# Substitutions in a nanobody against flavodoxin

The target was flavodoxin from Bacillaceae.

Target sequence: MKKILIIYASMTGNTEVMAEIIEQSLTEEGLHVTVKEALRTKPKEMLKYDGVLLGAYTYEGGEIGDEFMLFYEDMEQVDLTGKIMAVFGSGDTFYKDTFCVAVDTVTEKLHELGANVVLDGLKVDLVPAGEDEDRCWKFGKDFAEKVKELIPS

Starting nanobody, numbered sequentially: EVQLVESGGGLVQPGGSLRLSCAASGFPISSRGISWVRQAPGKGLEWIGHISRYGVVGYNPSLKSLVTISRDNSKNTLYLQMNSLRAEDTATYYCATRSEGYEGGINFEYWGQGTTVTVSS

Predicted structure:
Amino acid sequence: MKKILIIYASMTGNTEVMAEIIEQSLTEEGLHVTVKEALRTKPKEMLKYDGVLLGAYTYEGGEIGDEFMLFYEDMEQVDLTGKIMAVFGSGDTFYKDTFCVAVDTVTEKLHELGANVVLDGLKVDLVPAGEDEDRCWKFGKDFAEKVKELIPS
Amino acid sequence: EVQLVESGGGLVQPGGSLRLSCAASGFPISSRGISWVRQAPGKGLEWIGHISRYGVVGYNPSLKSLVTISRDNSKNTLYLQMNSLRAEDTATYYCATRSEGYEGGINFEYWGQGTTVTVSS
Repeated sequence: MKKILIIYASMTGNTEVMAEIIEQSLTEEGLHVTVKEALRTKPKEMLKYDGVLLGAYTYEGGEIGDEFMLFYEDMEQVDLTGKIMAVFGSGDTFYKDTFCVAVDTVTEKLHELGANVVLDGLKVDLVPAGEDEDRCWKFGKDFAEKVKELIPS
Repeated sequence: EVQLVESGGGLVQPGGSLRLSCAASGFPISSRGISWVRQAPGKGLEWIGHISRYGVVGYNPSLKSLVTISRDNSKNTLYLQMNSLRAEDTATYYCATRSEGYEGGINFEYWGQGTTVTVSS
């Protein structure tokens, strides 16, 4: 059974709910999913999993939230060459120029560290409601498909 | 000791409504995320939705038009409001949660015993 790790940080619960929806979608696809908060996770744990999803909320002004920032900085110490990954997160379209910039920043770092980022970043405005719940569900299904394609049996 | 007890199940006609309750003890209901899950006869578990410790709710997209999750912190109780019920909504309904301060995954650590909803055609 393929093992997936979701690491997230959430200040208001929006990214946490995204993570839960994605986790349930992956579970429906027959994957084993572990979900951890970034504050309690060492980046080297990512090496133990077949695929890894990172959930980072964007703080006002386009900054990565403090709870994820330590994880982000410590990622420099890990060689992610070939690791199957993708990034998701919430933001606020009120800040149009910086909407979900943390998703982009984390994605760029993953590329620098050699990761195989297999999906476009998933960006949600505030609460993942309505069509955004569908988008989160599909993101999980698409990630599961990529993992199954790239890691046969 | 963490305990979850569901109630409010029963027989309901198609098109009817029902509100289920999940009474929590051993922890403040606002201290961790809690999910509603159901199991129709002869079927696997189906996740309905989740309320975070911050009060933000997310739903399984296939069910979101039929259900509303809420909680009352003063009664330490989680609710599932179901409307426009159909025969396929016949199931045992559970609330479930994970240990405080630890992550989830596919395994909820604590489950209620469930409450059965039967939608009679």

All structures and binding effects described here were predicted by computation, and none was measured.

## CDR2 and the target surface around Thr12, Glu16 and Glu133

The first candidate changed binder Tyr54 to Asp and ranked higher than the starting design. The starting nanobody could not be placed reliably on the target, whereas Asp54 rested against Thr12 in a target loop. A short polar side chain may have suited this loop better than an aromatic ring. This candidate became the template, the running best on which further substitutions were made.

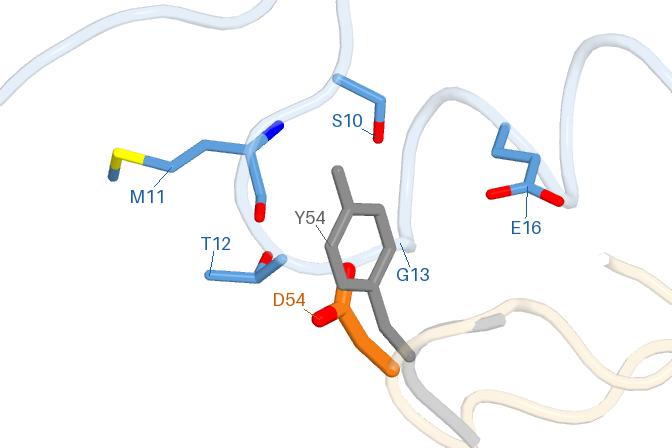
Binder Tyr54 to Asp near target Thr12, Gly13 and Glu16, with the old side chain gray, the new one orange and target residues blue. Throughout, dashed lines are the polar contacts of just the one model drawn; the text follows the consensus of the predictions, so the two can differ.

Changing binder Ser52 to Thr was predicted to improve binding. Serine had touched target Glu16, and threonine also reached Val17 on the same helix, probably through its extra methyl group. Although binder His50 lost a hydrogen bond to target Glu16, Thr52 was carried forward.

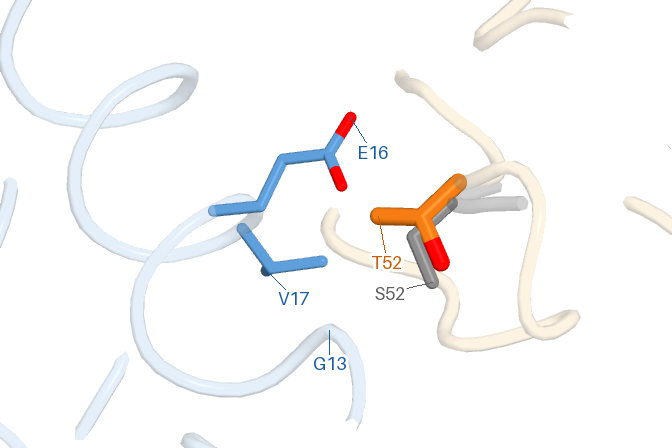
Binder Ser52 to Thr beside target Gly13, Glu16 and Val17.

For binder Val56 to His, the predicted effect was strongly negative. Valine had nestled against target Gly13, Val17 and Val127, but histidine gave no dependable model of the complex. The larger, more polar ring probably fitted this nonpolar patch poorly, and Val56 stayed.

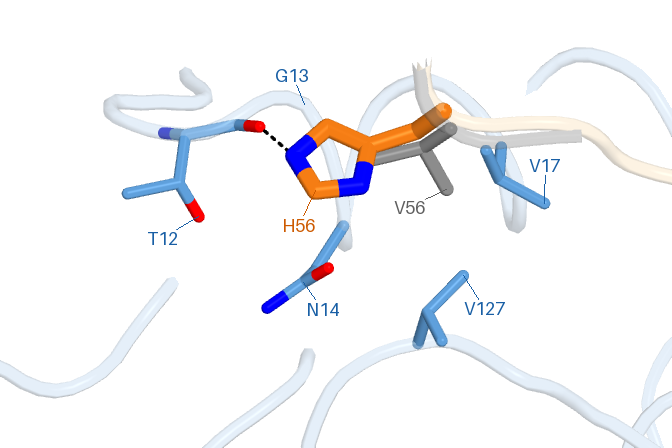
Binder Val56 to His near target Gly13, Val17 and Val127.

The candidate changing binder Asp54 to Leu ranked far lower. Aspartate had contacted target Thr12 while lying near the similarly charged Glu16. Leucine removed that possible repulsion, yet the binding orientation became uncertain, suggesting that polarity here was worth its cost.

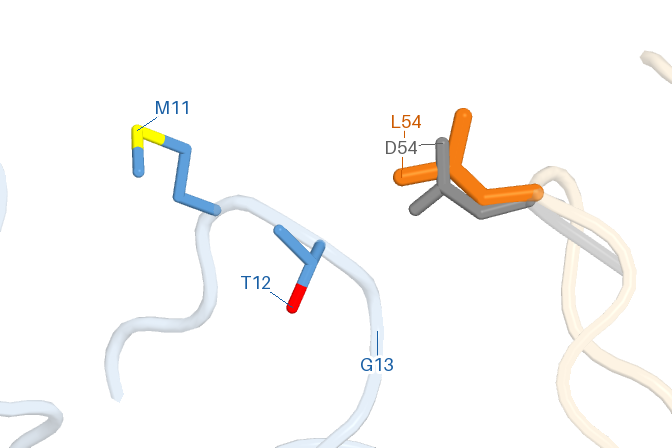
Binder Asp54 to Leu beside target Met11, Thr12 and Gly13.

Binder Tyr59 to Trp was expected to hurt binding and was not adopted. Tyr59 had lain against target Glu133 and hydrogen-bonded to it through the binder backbone. Tryptophan also touched and hydrogen-bonded to Glu133, so the contacts did not readily explain the decline.

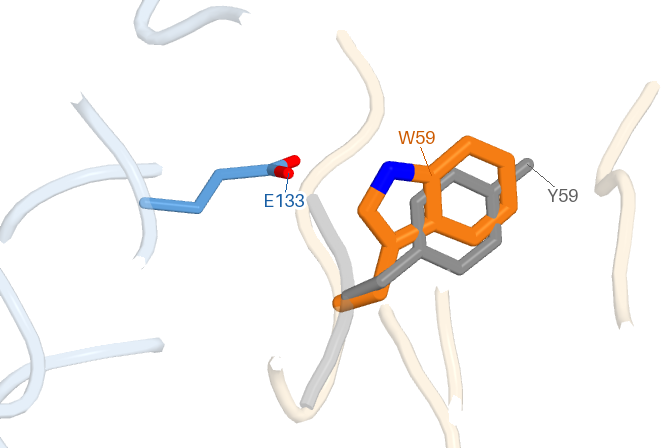
Binder Tyr59 to Trp beside target Glu133.

The substitution of binder Asp54 to Ile was predicted to impair binding. Isoleucine touched target Gly13 as well as Thr12. Elsewhere, binder Glu100 gained contact with target Arg40, while binder Thr52 lost target Val17. Wider contact with the loop apparently could not replace the carboxylate, and the template kept aspartate.

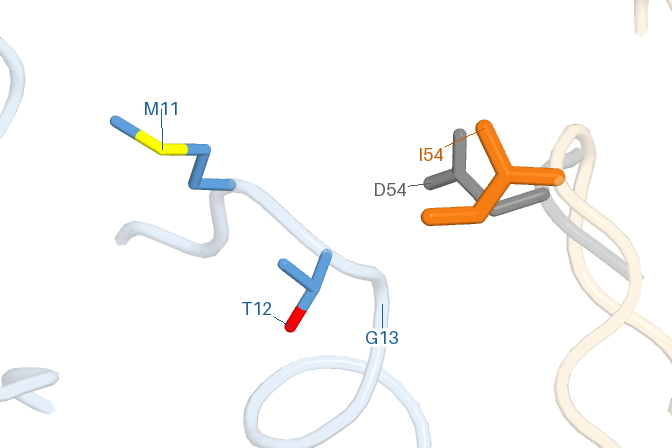
Binder Asp54 to Ile near target Met11, Thr12 and Gly13.

Changing binder His50 to Arg was predicted to be severely damaging. Histidine had rested on target Glu20, and with arginine no convincing complex emerged. A positive charge might seem suited to this acidic helix, but the longer side chain may have lacked room.

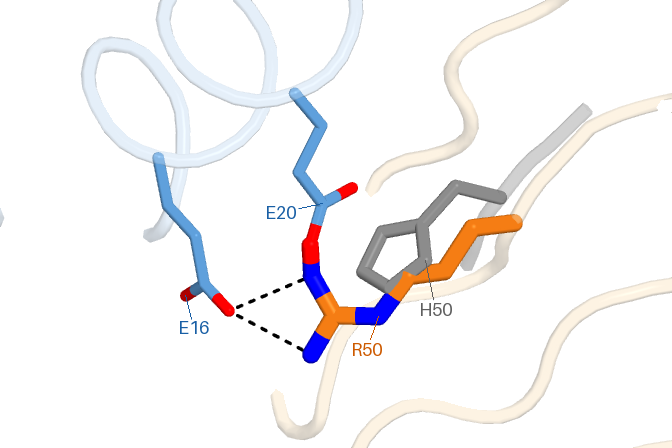
Binder His50 to Arg near target Glu16 and Glu20.

## CDR3 at the target strand and CDR2 at the helix and loop

Binder Gly104 to His, in CDR3, ranked higher and entered the template. Glycine had only grazed target Val33, Thr34 and Val35, whereas histidine lay against His32 of that strand. Binder Glu100 also gained contact with target Arg40. Adding a side chain plausibly gave CDR3 more surface to rest on the strand.

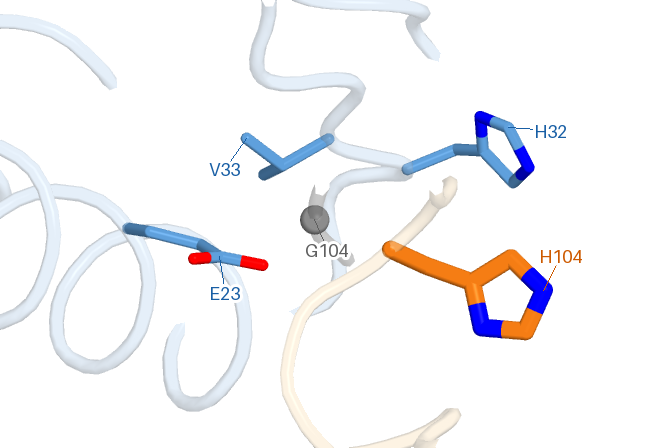
Binder Gly104 to His near target Glu23, His32 and Val33, with the old binder laid onto the new pose.

In CDR2, binder Gly58 to Tyr ranked far lower. Glycine had made only glancing contact with target Val17, Ile21 and Glu133, and the tyrosine candidate could not be positioned with confidence. The space beside this glycine was probably too small for a ring.

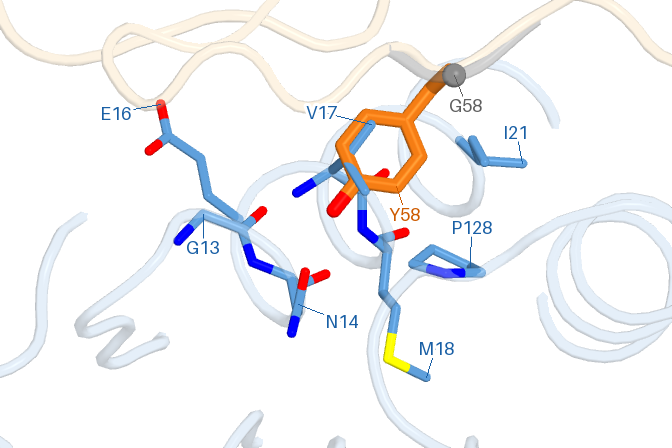
Binder Gly58 to Tyr near target Val17, Met18 and Ile21, with the variant laid onto the earlier pose.

Binder Gly105 to Ala was predicted to be tolerated, ranking about level with the template. Its backbone hydrogen bond moved from target Thr27 to His32. Binder Glu103 gained contact with target Lys36, and binder His104 formed hydrogen bonds to target Glu23 and the Val35 backbone. However, binder Trp47 lost target Glu20, and binder Glu100 lost its packing and salt bridge with target Arg40. Gains and losses seemingly cancelled, and Gly105 was retained.

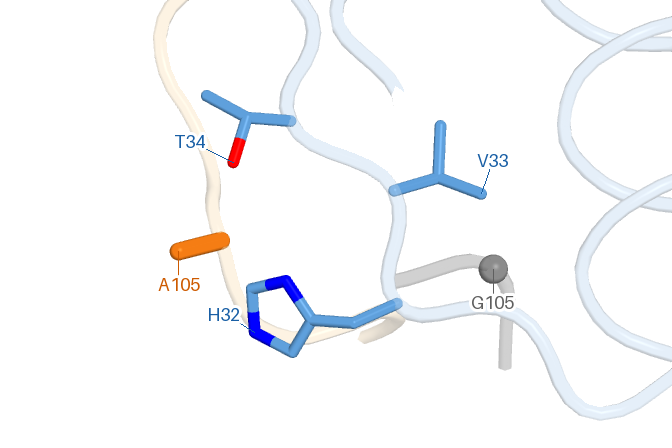
Binder Gly105 to Ala near target His32, Val33 and Thr34, with the old binder laid onto the new pose.

The predicted effect of binder Asp54 to Gly was strongly negative. In this template, aspartate touched target Thr12 and accepted a hydrogen bond from the Gly13 backbone, while glycine held no lasting contact. Binder Glu100 also parted from target Arg40, and binder Tyr102 from target Val35, suggesting that losing a CDR2 anchor disturbed CDR3.

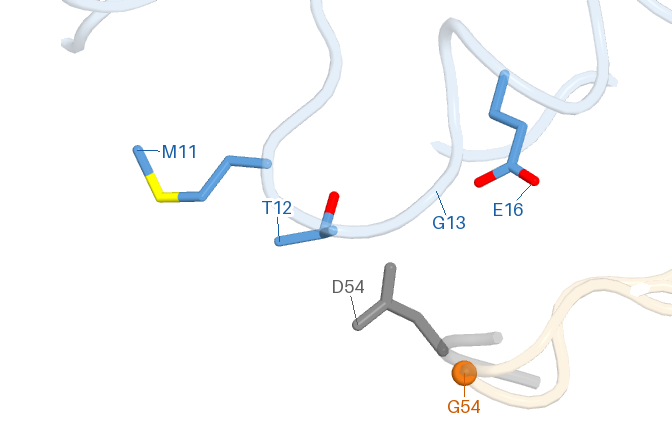
Binder Asp54 to Gly beside target Thr12, Gly13 and Glu16.

Changing binder Arg53 to Lys left the ranking essentially unchanged. Arginine had formed salt bridges with target Glu16 and Glu37, whereas lysine found no consistent partner, and binder Tyr102 lost target Val35. These bridges apparently contributed little net benefit, although the template kept Arg53.

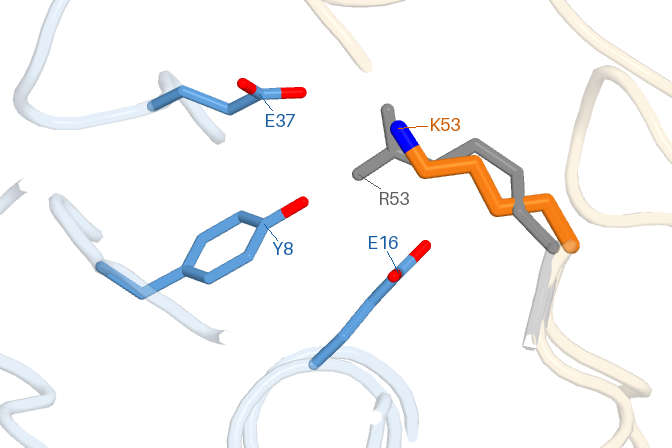
Binder Arg53 to Lys near target Tyr8, Glu16 and Glu37.

Binder Asp54 to Tyr, which restored the starting residue, was expected to hurt binding considerably. Tyrosine contacted target Thr12 and Gly13 but lacked aspartate's hydrogen bond to the backbone, a possible cause of the decline. Binder Glu103 gained contact with target Lys36, while binder Glu100 and Tyr102 lost packing against target Arg40 and Val35, respectively.

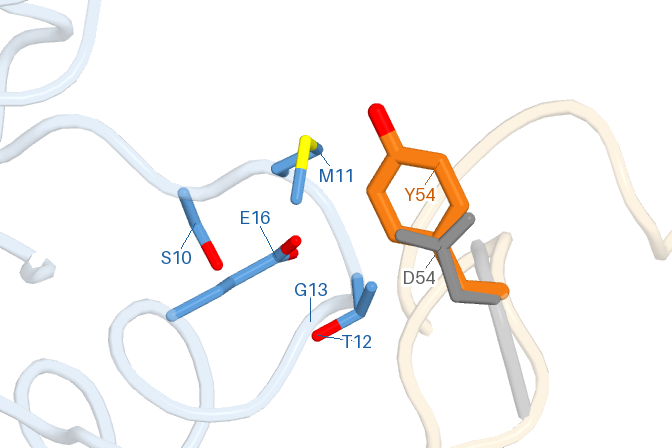
Binder Asp54 to Tyr beside target Thr12, Gly13 and Glu16.

In CDR3, binder Ile106 to Ser was predicted to be highly advantageous, and this candidate became the template. Isoleucine had merely brushed target Gln24 and Thr27. Serine hydrogen-bonded to the target Val33 backbone through both its own backbone and its hydroxyl group.

Nearby, binder Tyr102 gained backbone pairing with target Glu37 and contact with Arg40, and binder Glu103 met target Lys36. Binder Trp47 lost target Glu20, and binder Glu100 lost its hold on target Arg40. The small polar residue probably let CDR3 align along the strand, much as an extra strand extends a sheet.

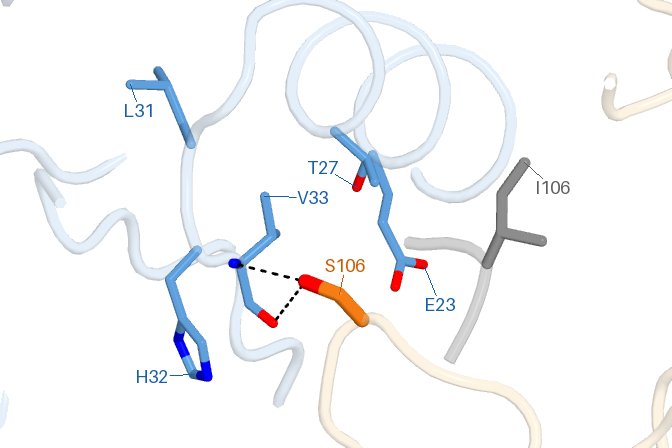
Binder Ile106 to Ser near target Thr27, His32 and Val33, with the old binder laid onto the new pose.

## Contacts at target Glu20, Thr12 and Glu23

On this template, binder His50 to Arg ranked far lower. Histidine still lay against target Glu20, and arginine again left the complex without a reliable arrangement. The rearranged CDR3 evidently did not compensate.

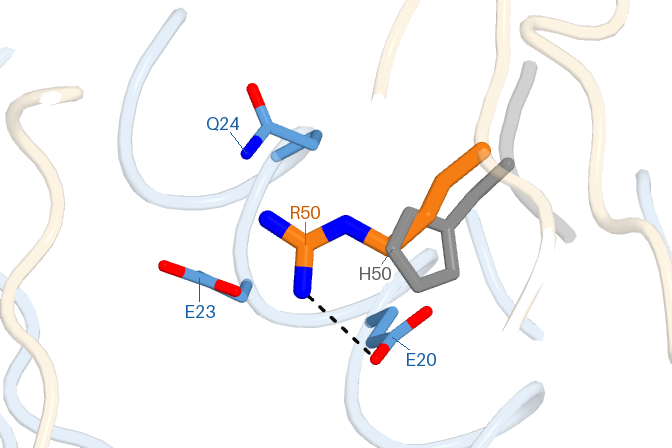
Binder His50 to Arg near target Glu20, Glu23 and Gln24.

Binder Asp54 to Leu, made on the same template, was predicted to impair binding greatly. Aspartate had contacted target Thr12 and Gly13, while leucine reached only Thr12. Together with the other substitutions here, this suggested a preference for a compact carboxylate, which can interact well with backbone amides near the start of a helix.

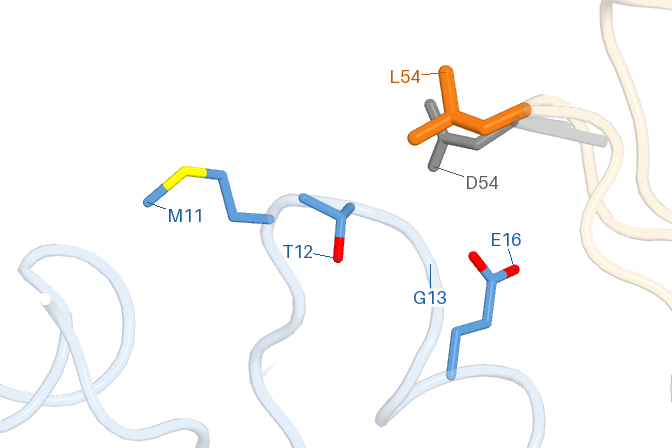
Binder Asp54 to Leu beside target Thr12, Gly13 and Glu16.

For binder His104 to Phe, the predicted effect was large and negative. Histidine now hydrogen-bonded to target Glu23, lay against Val35 and paired with the Val35 backbone. Phenylalanine preserved only the backbone pairing. Its ring has no hydrogen-bonding nitrogen, which probably accounted for part of the loss.

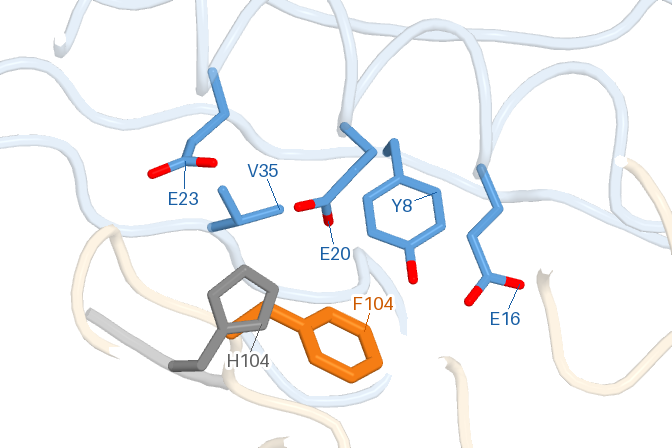
Binder His104 to Phe near target Glu20, Glu23 and Val35.

## The whole interface

The best design combined Tyr54 to Asp, Ser52 to Thr, Gly104 to His and Ile106 to Ser. It ranked far higher than the start, and its interface was predicted with confidence.

Final sequence: EVQLVESGGGLVQPGGSLRLSCAASGFPISSRGISWVRQAPGKGLEWIGHITRDGVVGYNPSLKSLVTISRDNSKNTLYLQMNSLRAEDTATYYCATRSEGYEHGSNFEYWGQGTTVTVSS

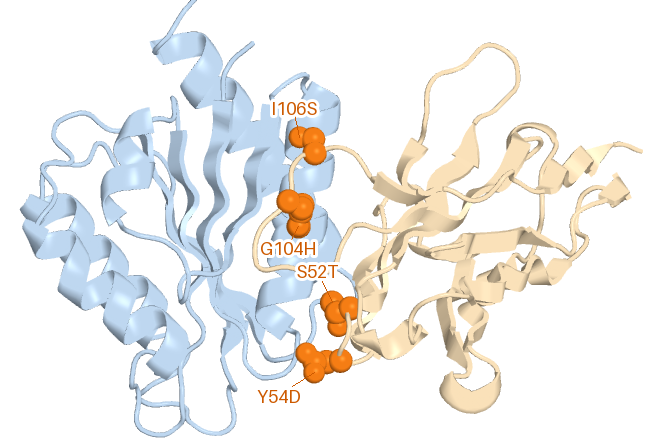
The final complex, with the target pale blue, the binder pale orange and side chains differing from the start as orange spheres.

The predictions favored a CDR3 whose backbone paired with the target strand, matching binder Tyr102, His104 and Ser106 to target Glu37, Val35 and Val33. They preferred a small hydroxyl-bearing side chain at binder position 106 and, at 104, a polar ring able to hydrogen-bond to target Glu23.

In CDR2, they favored aspartate at 54 against the target loop, threonine at 52 and a compact nonpolar valine at 56 against target Val17, and retention of binder His50, Gly58 and Tyr59. Binder positions 53 and 105 tolerated conservative changes. Binder Trp47, Asn60 and Pro61 contacted target Trp137, and binder Lys64, Arg98 and Glu103 formed salt bridges, but their importance went untested.

The predictions argued against extra bulk at binder positions 50, 56, 58 and 59, against glycine or hydrophobic side chains at 54, and against phenylalanine at 104. Nearby charge alone was a poor guide, since arginine beside target Glu20 was disfavored while aspartate near target Glu16 was preferred.